The target was a DUF424 domain-containing protein from Candidatus Micrarchaeota.

Target sequence: MLLMKIFKKKNEKIVAVCDAELIGKVLREGELVLNLEKYADFYNGEQADEESVERELLTATSINLVGDKATGIAKRMKLVRDSDIKRIQKVPHVQVYRI

Starting antibody Fv, numbered sequentially along each chain: VH: QVQLQQSGSELVRPGASVKLSCKASGYTATYDYAHWVKQRPGQGLEWIGTINLNNGATYYDEKFKNKATLTVDTSSSTAFMQLSSLTSEDSAVYFCTRLMVDSSNRRLYMYWGQGTLVTVSA VL: QAVVTQESALTTSPGETVTLTCRSSTGADLSRYIVNWVQEKPDHFFTGLIGDTNNRMPGVPARFSGSLIGHKAALTITGAQTEDESVYFCALQRVRSIVFGGGTKLTVL

Folding the sequences together gives this model.
């Protein structure tokens, strides 16, 4: 249901999470584009359950989350605010650096 | 230095309830999960349940979900466990452990309280 | 129903290197767990040694180190000292739950 990919170097940990059904879609609203086909490799990681995502988000320095399930986890953790969430065709996307 | 202070020992009669506490001090953490652990004489460690101090979510081992109730007071960084309908099987040392994310290095650390002895005696 | 398996007892001598191990009874890969090592001193006094596989807790001597390879977690004491005689527990932890091993009694002679 969720796909998670982790990028680590030195003191950086980027956690990318996507609702699995969104991989390969291109979402467009006006000039805003979220291309999950072109950037599929960034999100197309290992299948993960909610608890595993929560575990990795605990220590992340940057996050990139797409979809209701992925962003919902971060919101319940109070890791992100409503102002951090952007929507394209009702699909939520969160990108926060240096959290 | 991080310190977990648990409430004092309890001597109680069967059928009673007790409420144990676990207060954390000396730290800055972005996330804090309180776990409660039971140790009976001559036995190992049993996980009872977990409470997330950030959002109040609770998780229980099936064996304890009708025995223990976990709550928090976030303003004081204090976790609570109430044990109900006490029997002699509940006589044990109860530990509070905290899984914390250190705000400075983002590492996970597990801290232990000193334990609270509960003795259930007629 | 994972059972966490540790050696029941190990004996070493001052100055020697000793390794304590921790594994799931099912042989499952432990990389999904937060693996912690905890020392029990007399009178039920528990203190954390290693968090999240290899993160030494503040104040813990450098002779203690942790590692994880697949299905086996290890606590290594390089240059054991007589005060290291204790019981050592591993914990396979997820954020919402913990499973403890049975503990290893380490004797230093």
């Amino acid at each position: 249901m969720l796909l998670m990919k982790i990028f680590k170097k030195k003191n950086e940990k980027i956690v990318a999470v996507c609702d699995a059904e969104l991989i390969g879609k291109v979402l467009r609203e006006g000039e805003l584009v979220l291309n999950l086909e072109k950037y599929a490799d960034f999100y197309n990681g290992e299948q993960a359950d909610e608890e595993s995502v929560e575990r990795e988000l605990l220590t992340a320095t940057s996050i990139n989350l797409v979809g209701d399930k992925a962003t919902g986890i971060a919101k319940r953790m109070k890791l992100v605010r409503d102002s951090d969430i952007k929507r394209i065709q009702k699909v939520p996307h969160v990108q926060v650096y240096r959290i | 230095q991080v310190q977990l202070q648990q409430s004092g020992s309890e001597l109680v009669r069967p059928g009673a309830s007790v409420k144990l506490s676990c207060k954390a001090s000396g730290y800055t953490a972005t996330y804090d999960y309180a776990h409660w652990v039971k140790q009976r004489p001559g036995q190992g460690l049993e996980w009872i349940g977990t409470i997330n101090l950030n959002n109040g979510a609770t998780y229980y081992d099936e064996k304890f979900k009708n025995k223990a109730t976990l709550t928090v007071d976030t303003s004081s960084s204090t976790a609570f466990m109430q044990l109900s309908s006490l029997t002699s099987e509940d006589s044990a040392v109860y530990f509070c452990t905290r899984l914390m994310v250190d705000s400075s290095n983002r590492r996970l650390y597990m801290y232990w309280g000193q334990g609270t002895l509960v003795t259930v005696s007629a | 129903q994972a059972v966490v398996t540790q050696e029941s007892a190990l004996t070493t001598s001052p100055g020697e290197t000793v390794t304590l191990t921790c594994r799931s009874s099912t042989g499952a890969d432990l990389s999904r767990y937060i693996v912690n090592w905890v020392q029990e001193k007399p009178d039920h006094f528990f203190t954390g040694l290693i968090g999240d596989t290899n993160n030494r807790m503040p104040g813990v001597p450098a002779r203690f180190s942790g590692s994880l390879i697949g299905h086996k977690a290890a606590l290594t004491i390089t240059g054991a000292q007589t005060e290291d005689e204790s019981v050592y527990f591993c914990a396979l932890q997820r954020v919402r739950s913990i499973v403890f091993g049975g503990g290893t009694k380490l004797t230093v002679l």

All structures and binding effects described here came from computation rather than measurement.

## Round 1: light D29S and R32G

Both mutations fell in CDR-L1, where D29 had no steady target contact and R32 only grazed target R55. The predicted effect was positive, and the variant became the reference. S29 remained out of contact and G32 still brushed target R55, so direct contacts did not explain the gain.

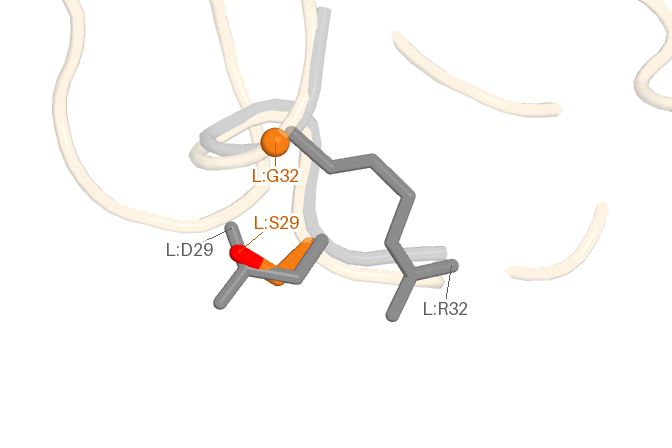
Light D29S and R32G, with old side chains in gray and new ones in orange; target residues, blue in close-ups, are too distant to be drawn here. In every panel, a dashed line is a polar contact in that particular model; only those that persist from model to model count as bonds in the text.

## Round 2: heavy Y33K

Heavy Y33, in CDR-H1, hydrogen-bonded to target E54 and packed against E54 and L58. Replacing it with lysine was expected to hurt considerably, and no reliable binding arrangement emerged. Although lysine can pair with glutamate, it probably could not replace a rigid ring that both covered the leucine and positioned a hydroxyl.

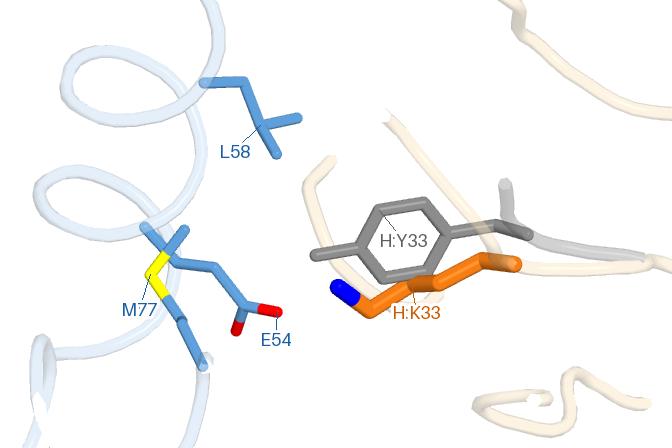
Heavy Y33K, laid onto the earlier pose, with target E54, L58 and M77.

## Round 3: heavy R106T and light I34Y

Heavy R106, in CDR-H3, rested on target T61 and hydrogen-bonded to the backbone of target I99, while light I34, in CDR-L1, lay against target R55. Together the mutations had a strongly negative predicted effect, leaving the antibody's placement uncertain. Threonine may have been too short to reach the target backbone, or tyrosine too bulky beside target R55.

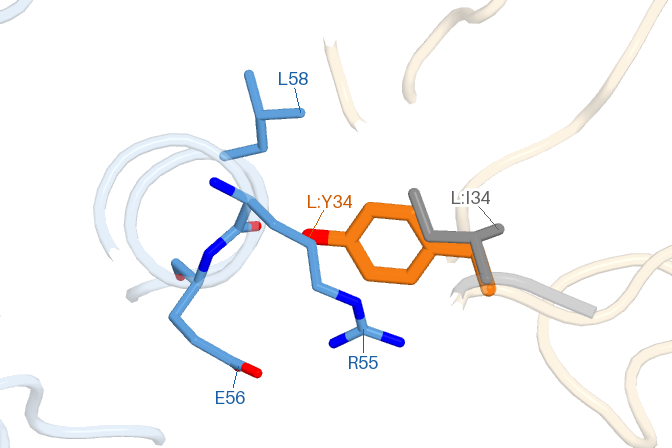
Light I34Y, superposed on the earlier pose, with target R55, E56 and L58.

## Round 4: heavy L108Y and light Y33N

Heavy L108, in CDR-H3, packed against target T59, and light Y33, in CDR-L1, made a backbone hydrogen bond to target R55. This pair was expected to hurt badly and yielded no dependable model of the complex. A ring at heavy 108 might have crowded the target helix, or losing the light-chain ring might have unsettled its loop.

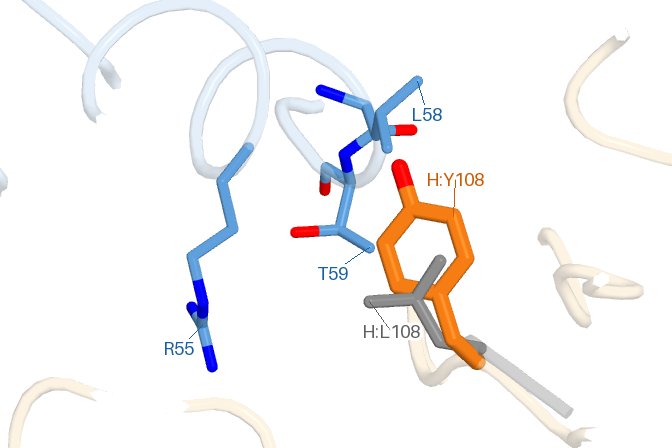
Heavy L108Y, placed on the earlier pose, with target R55, L58 and T59.

## Round 5: heavy N55Y and light R96W

Heavy N55, in CDR-H2, hydrogen-bonded to the backbone of target R76. Light R96, in CDR-L3, formed salt bridges with target E50 and E54, packed against E50 and E51, and bonded to E51 through its backbone. The predicted effect of the aromatic replacements was sharply negative, with no trustworthy pose. Tryptophan could not form the salt bridges, and tyrosine may have fitted poorly where a small amide had been, but their contributions were not separable.

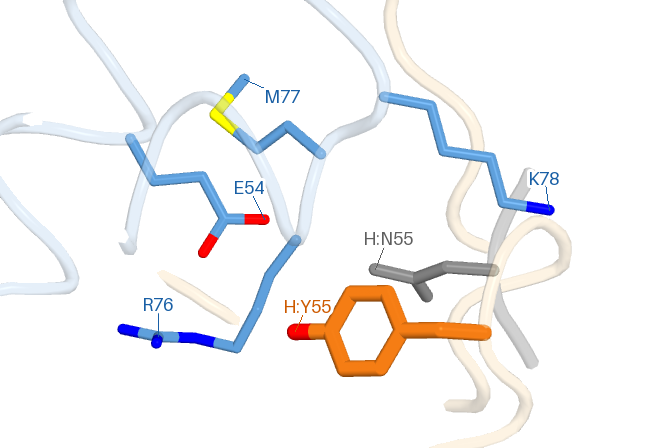
Heavy N55Y, overlaid on the earlier pose, with target E54, R76, M77 and K78.

## Round 6: light G32S and S97G

Light G32 made only glancing contact with target R55, as did light S97, in CDR-L3, with target E51. The combination was expected to hurt substantially, and the binding mode became unresolved. Such marginal contacts hardly accounted for this, although exchanging glycine and serine could have altered the flexibility of either loop.

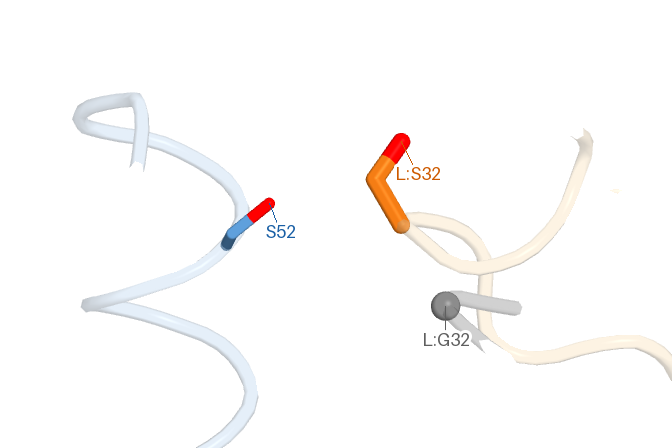
Light G32S with target S52.

## Round 7: light G32R

Light G32, still at the fringe of target R55, was returned to arginine. The change was expected to help and was carried into the reference. R32 now grazed target D49, and heavy R106 regained a hydrogen bond to the backbone of target A60.

The new reference differed from the start only by light D29S, which isolated that mutation as favorable. Removing a negative charge and retaining a positive one may both have suited the acidic target patch around D49, E50 and E51.

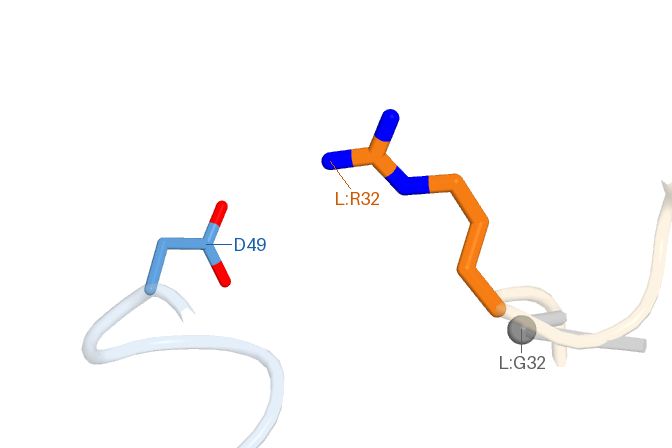
Light G32R with target D49.

## Round 8: heavy Y31L and light R94K

Heavy Y31, in CDR-H1, packed against target L58 and M77. Light R94, in CDR-L3, formed salt bridges with target D49 and E51, leaned on E51 and hydrogen-bonded to target S52. A large negative effect was predicted, and the antibody could not be placed with confidence. Leucine preserved hydrophobicity and lysine preserved charge, suggesting that the flat ring, arginine's branched hydrogen-bonding group, or both also mattered.

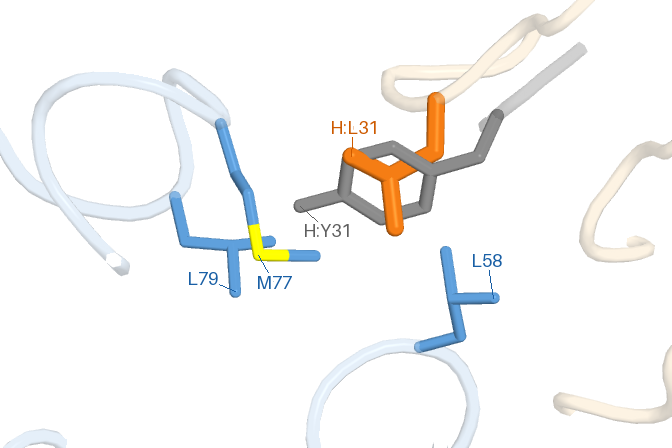
Heavy Y31L with target L58, M77 and L79.

## Round 9: light V95I and S97G

Light V95, in CDR-L3, nestled against target E51, E54 and R55 and made a backbone hydrogen bond to E51, which light S97 merely brushed. These mutations were expected to hurt severely and gave no convincing pose. Isoleucine may have overfilled a snug site. However, S97G also appeared in round 6, making it a suspect despite never being tested alone.

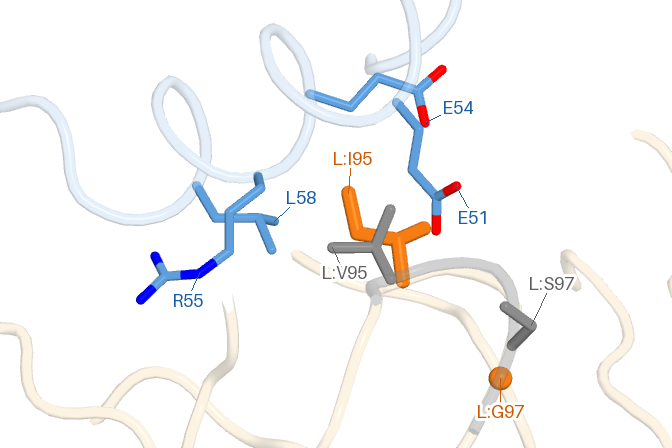
Light V95I and S97G with target E51, E54, R55 and L58.

## Round 10: heavy N55Q and light I34T

These mutations lengthened heavy N55, which bonded to the backbone of target R76, and shortened light I34, which packed against target R55. Their predicted effect was markedly negative. Both new side chains scarcely reached those partners, and light D52 lost its salt bridge with target R55. Light S31, R32 and Y33 gained backbone hydrogen bonds to that arginine, but these apparently did not compensate for the lost side-chain interactions.

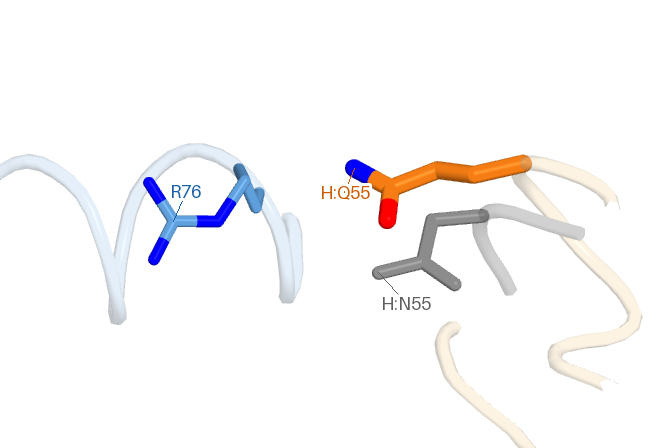
Heavy N55Q with target R76, the old binder laid onto the new pose.

## Round 11: heavy Y31F and G56R

Heavy Y31 lay on target L58 and M77, whereas heavy G56, in CDR-H2, had no persistent target contact. The predicted effect was positive, and both mutations entered the reference. F31 kept the existing contacts and added target L79, while heavy R56 remained unengaged. A ring without a hydroxyl plausibly suited this hydrophobic patch better, though the added positive charge could also have contributed.

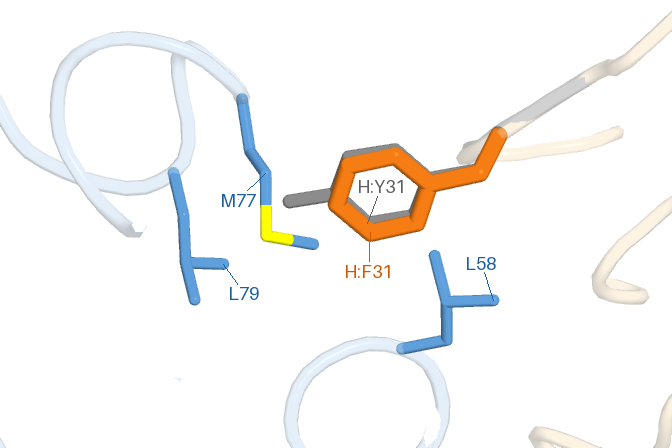
Heavy Y31F with target L58, M77 and L79.

## Round 12: heavy N105D

Heavy N105, in CDR-H3, had no stable contact with the target. The predicted effect of aspartate was essentially neutral, and the mutation was not retained. D105 also stayed clear of the target, which probably explained why its charge was tolerated.

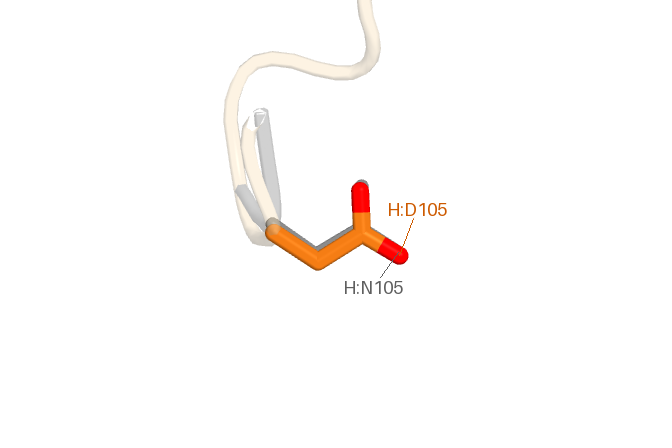
Heavy N105D, with no target residue near enough to be drawn.

## Round 13: heavy N105D and light V95P

The mutation of the unengaged heavy N105 was combined with proline at light V95, which packed on target E51, E54 and R55 and hydrogen-bonded to E51. The pair was expected neither to help nor to hurt appreciably, so the reference stood. Lacking an amide hydrogen, P95 lost the backbone bond, but it kept the packing and added target L58. Heavy N55 also came to rest on target K78, while D105 remained free. The extra packing may have offset the lost bond.

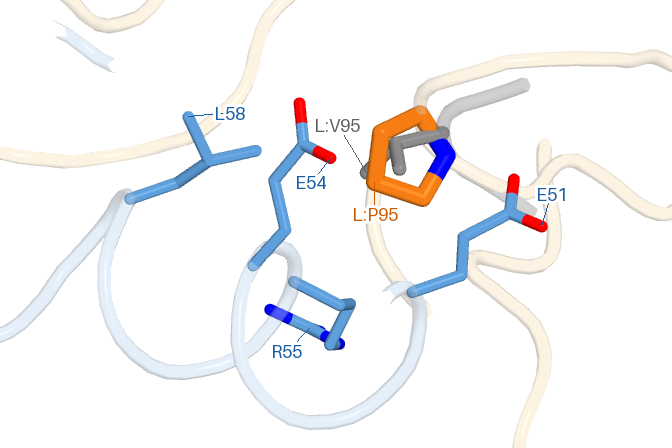
Light V95P with target E51, E54, R55 and L58.

## Round 14: light R96K

Light R96, which bridged target E50 and E54 and also contacted E51, was changed to lysine. This mutation was expected to hurt. K96 kept the backbone bond and packing with target E51 but lost the salt bridges and the packing on E50. Positive charge alone thus seemed insufficient, probably because spanning the glutamates required arginine's longer reach and broad guanidinium group.

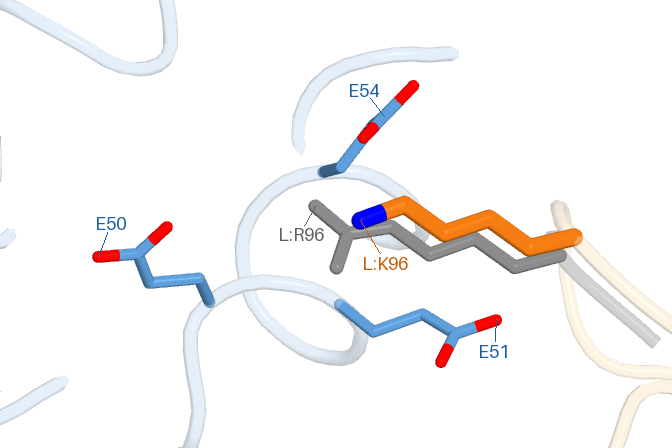
Light R96K with target E50, E51 and E54.

## Round 15: heavy V101L and R106N

In CDR-H3, V101 packed against target L58, and R106 lay on target T61 while bonding to the backbone of target A60 and I99. The predicted effect was strongly negative. L101 only skimmed target L58 and T59, and N106 instead packed on target T59 and bonded to its backbone. Heavy L108 gained contact with target L58. As in round 3, shortening R106 may have removed an anchor, although a second mutation again obscured the cause.

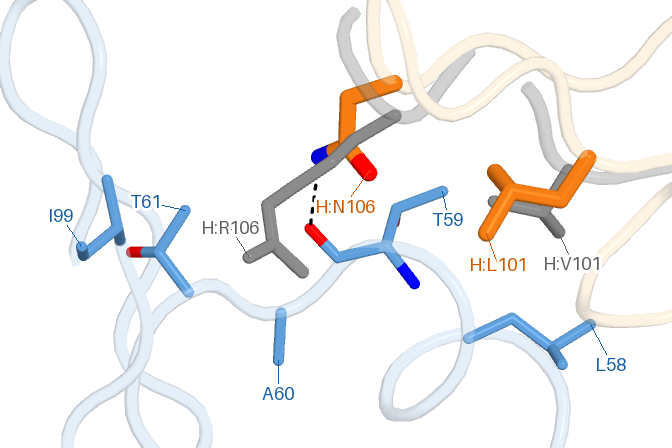
Heavy R106N and V101L with target L58, T59, A60, T61 and I99.

## What the predictions favored

The best design was the reference from round 11, carrying light D29S and heavy Y31F and G56R. Its modelled interface was confident, and it was expected to bind far better than the start.

Final sequence: VH: QVQLQQSGSELVRPGASVKLSCKASGYTATFDYAHWVKQRPGQGLEWIGTINLNNRATYYDEKFKNKATLTVDTSSSTAFMQLSSLTSEDSAVYFCTRLMVDSSNRRLYMYWGQGTLVTVSA VL: QAVVTQESALTTSPGETVTLTCRSSTGASLSRYIVNWVQEKPDHFFTGLIGDTNNRMPGVPARFSGSLIGHKAALTITGAQTEDESVYFCALQRVRSIVFGGGTKLTVL

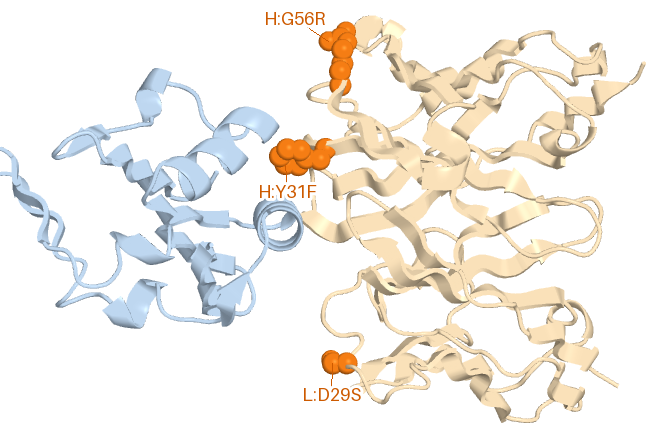
The final complex, with the target in pale blue, the binder in pale orange and side chains differing from the start as orange spheres.

The predictions favored arginines at light 94 and 96 against the acidic target residues D49, E50, E51 and E54, with no negative charge at light 29. Target R55 was served by the light D52 salt bridge and by compact hydrophobic residues at light 34 and 95. The hydrophobic patch of target L58, M77 and L79 suited phenylalanine at heavy 31, while heavy Y33 covered L58 and bonded to target E54. Heavy V101 and L108 packed on target L58 and T59. At the edges, heavy N54 bonded through its backbone to target K78, and heavy N55 and R106 engaged the target backbone, the former at R76 and the latter at A60 and I99.

Single mutations argued directly against lysine at heavy 33 or light 96. Paired mutations argued more tentatively against replacing light R94, shortening heavy R106, enlarging heavy N55, V101 or L108, resizing light I34, and placing glycine at light 97.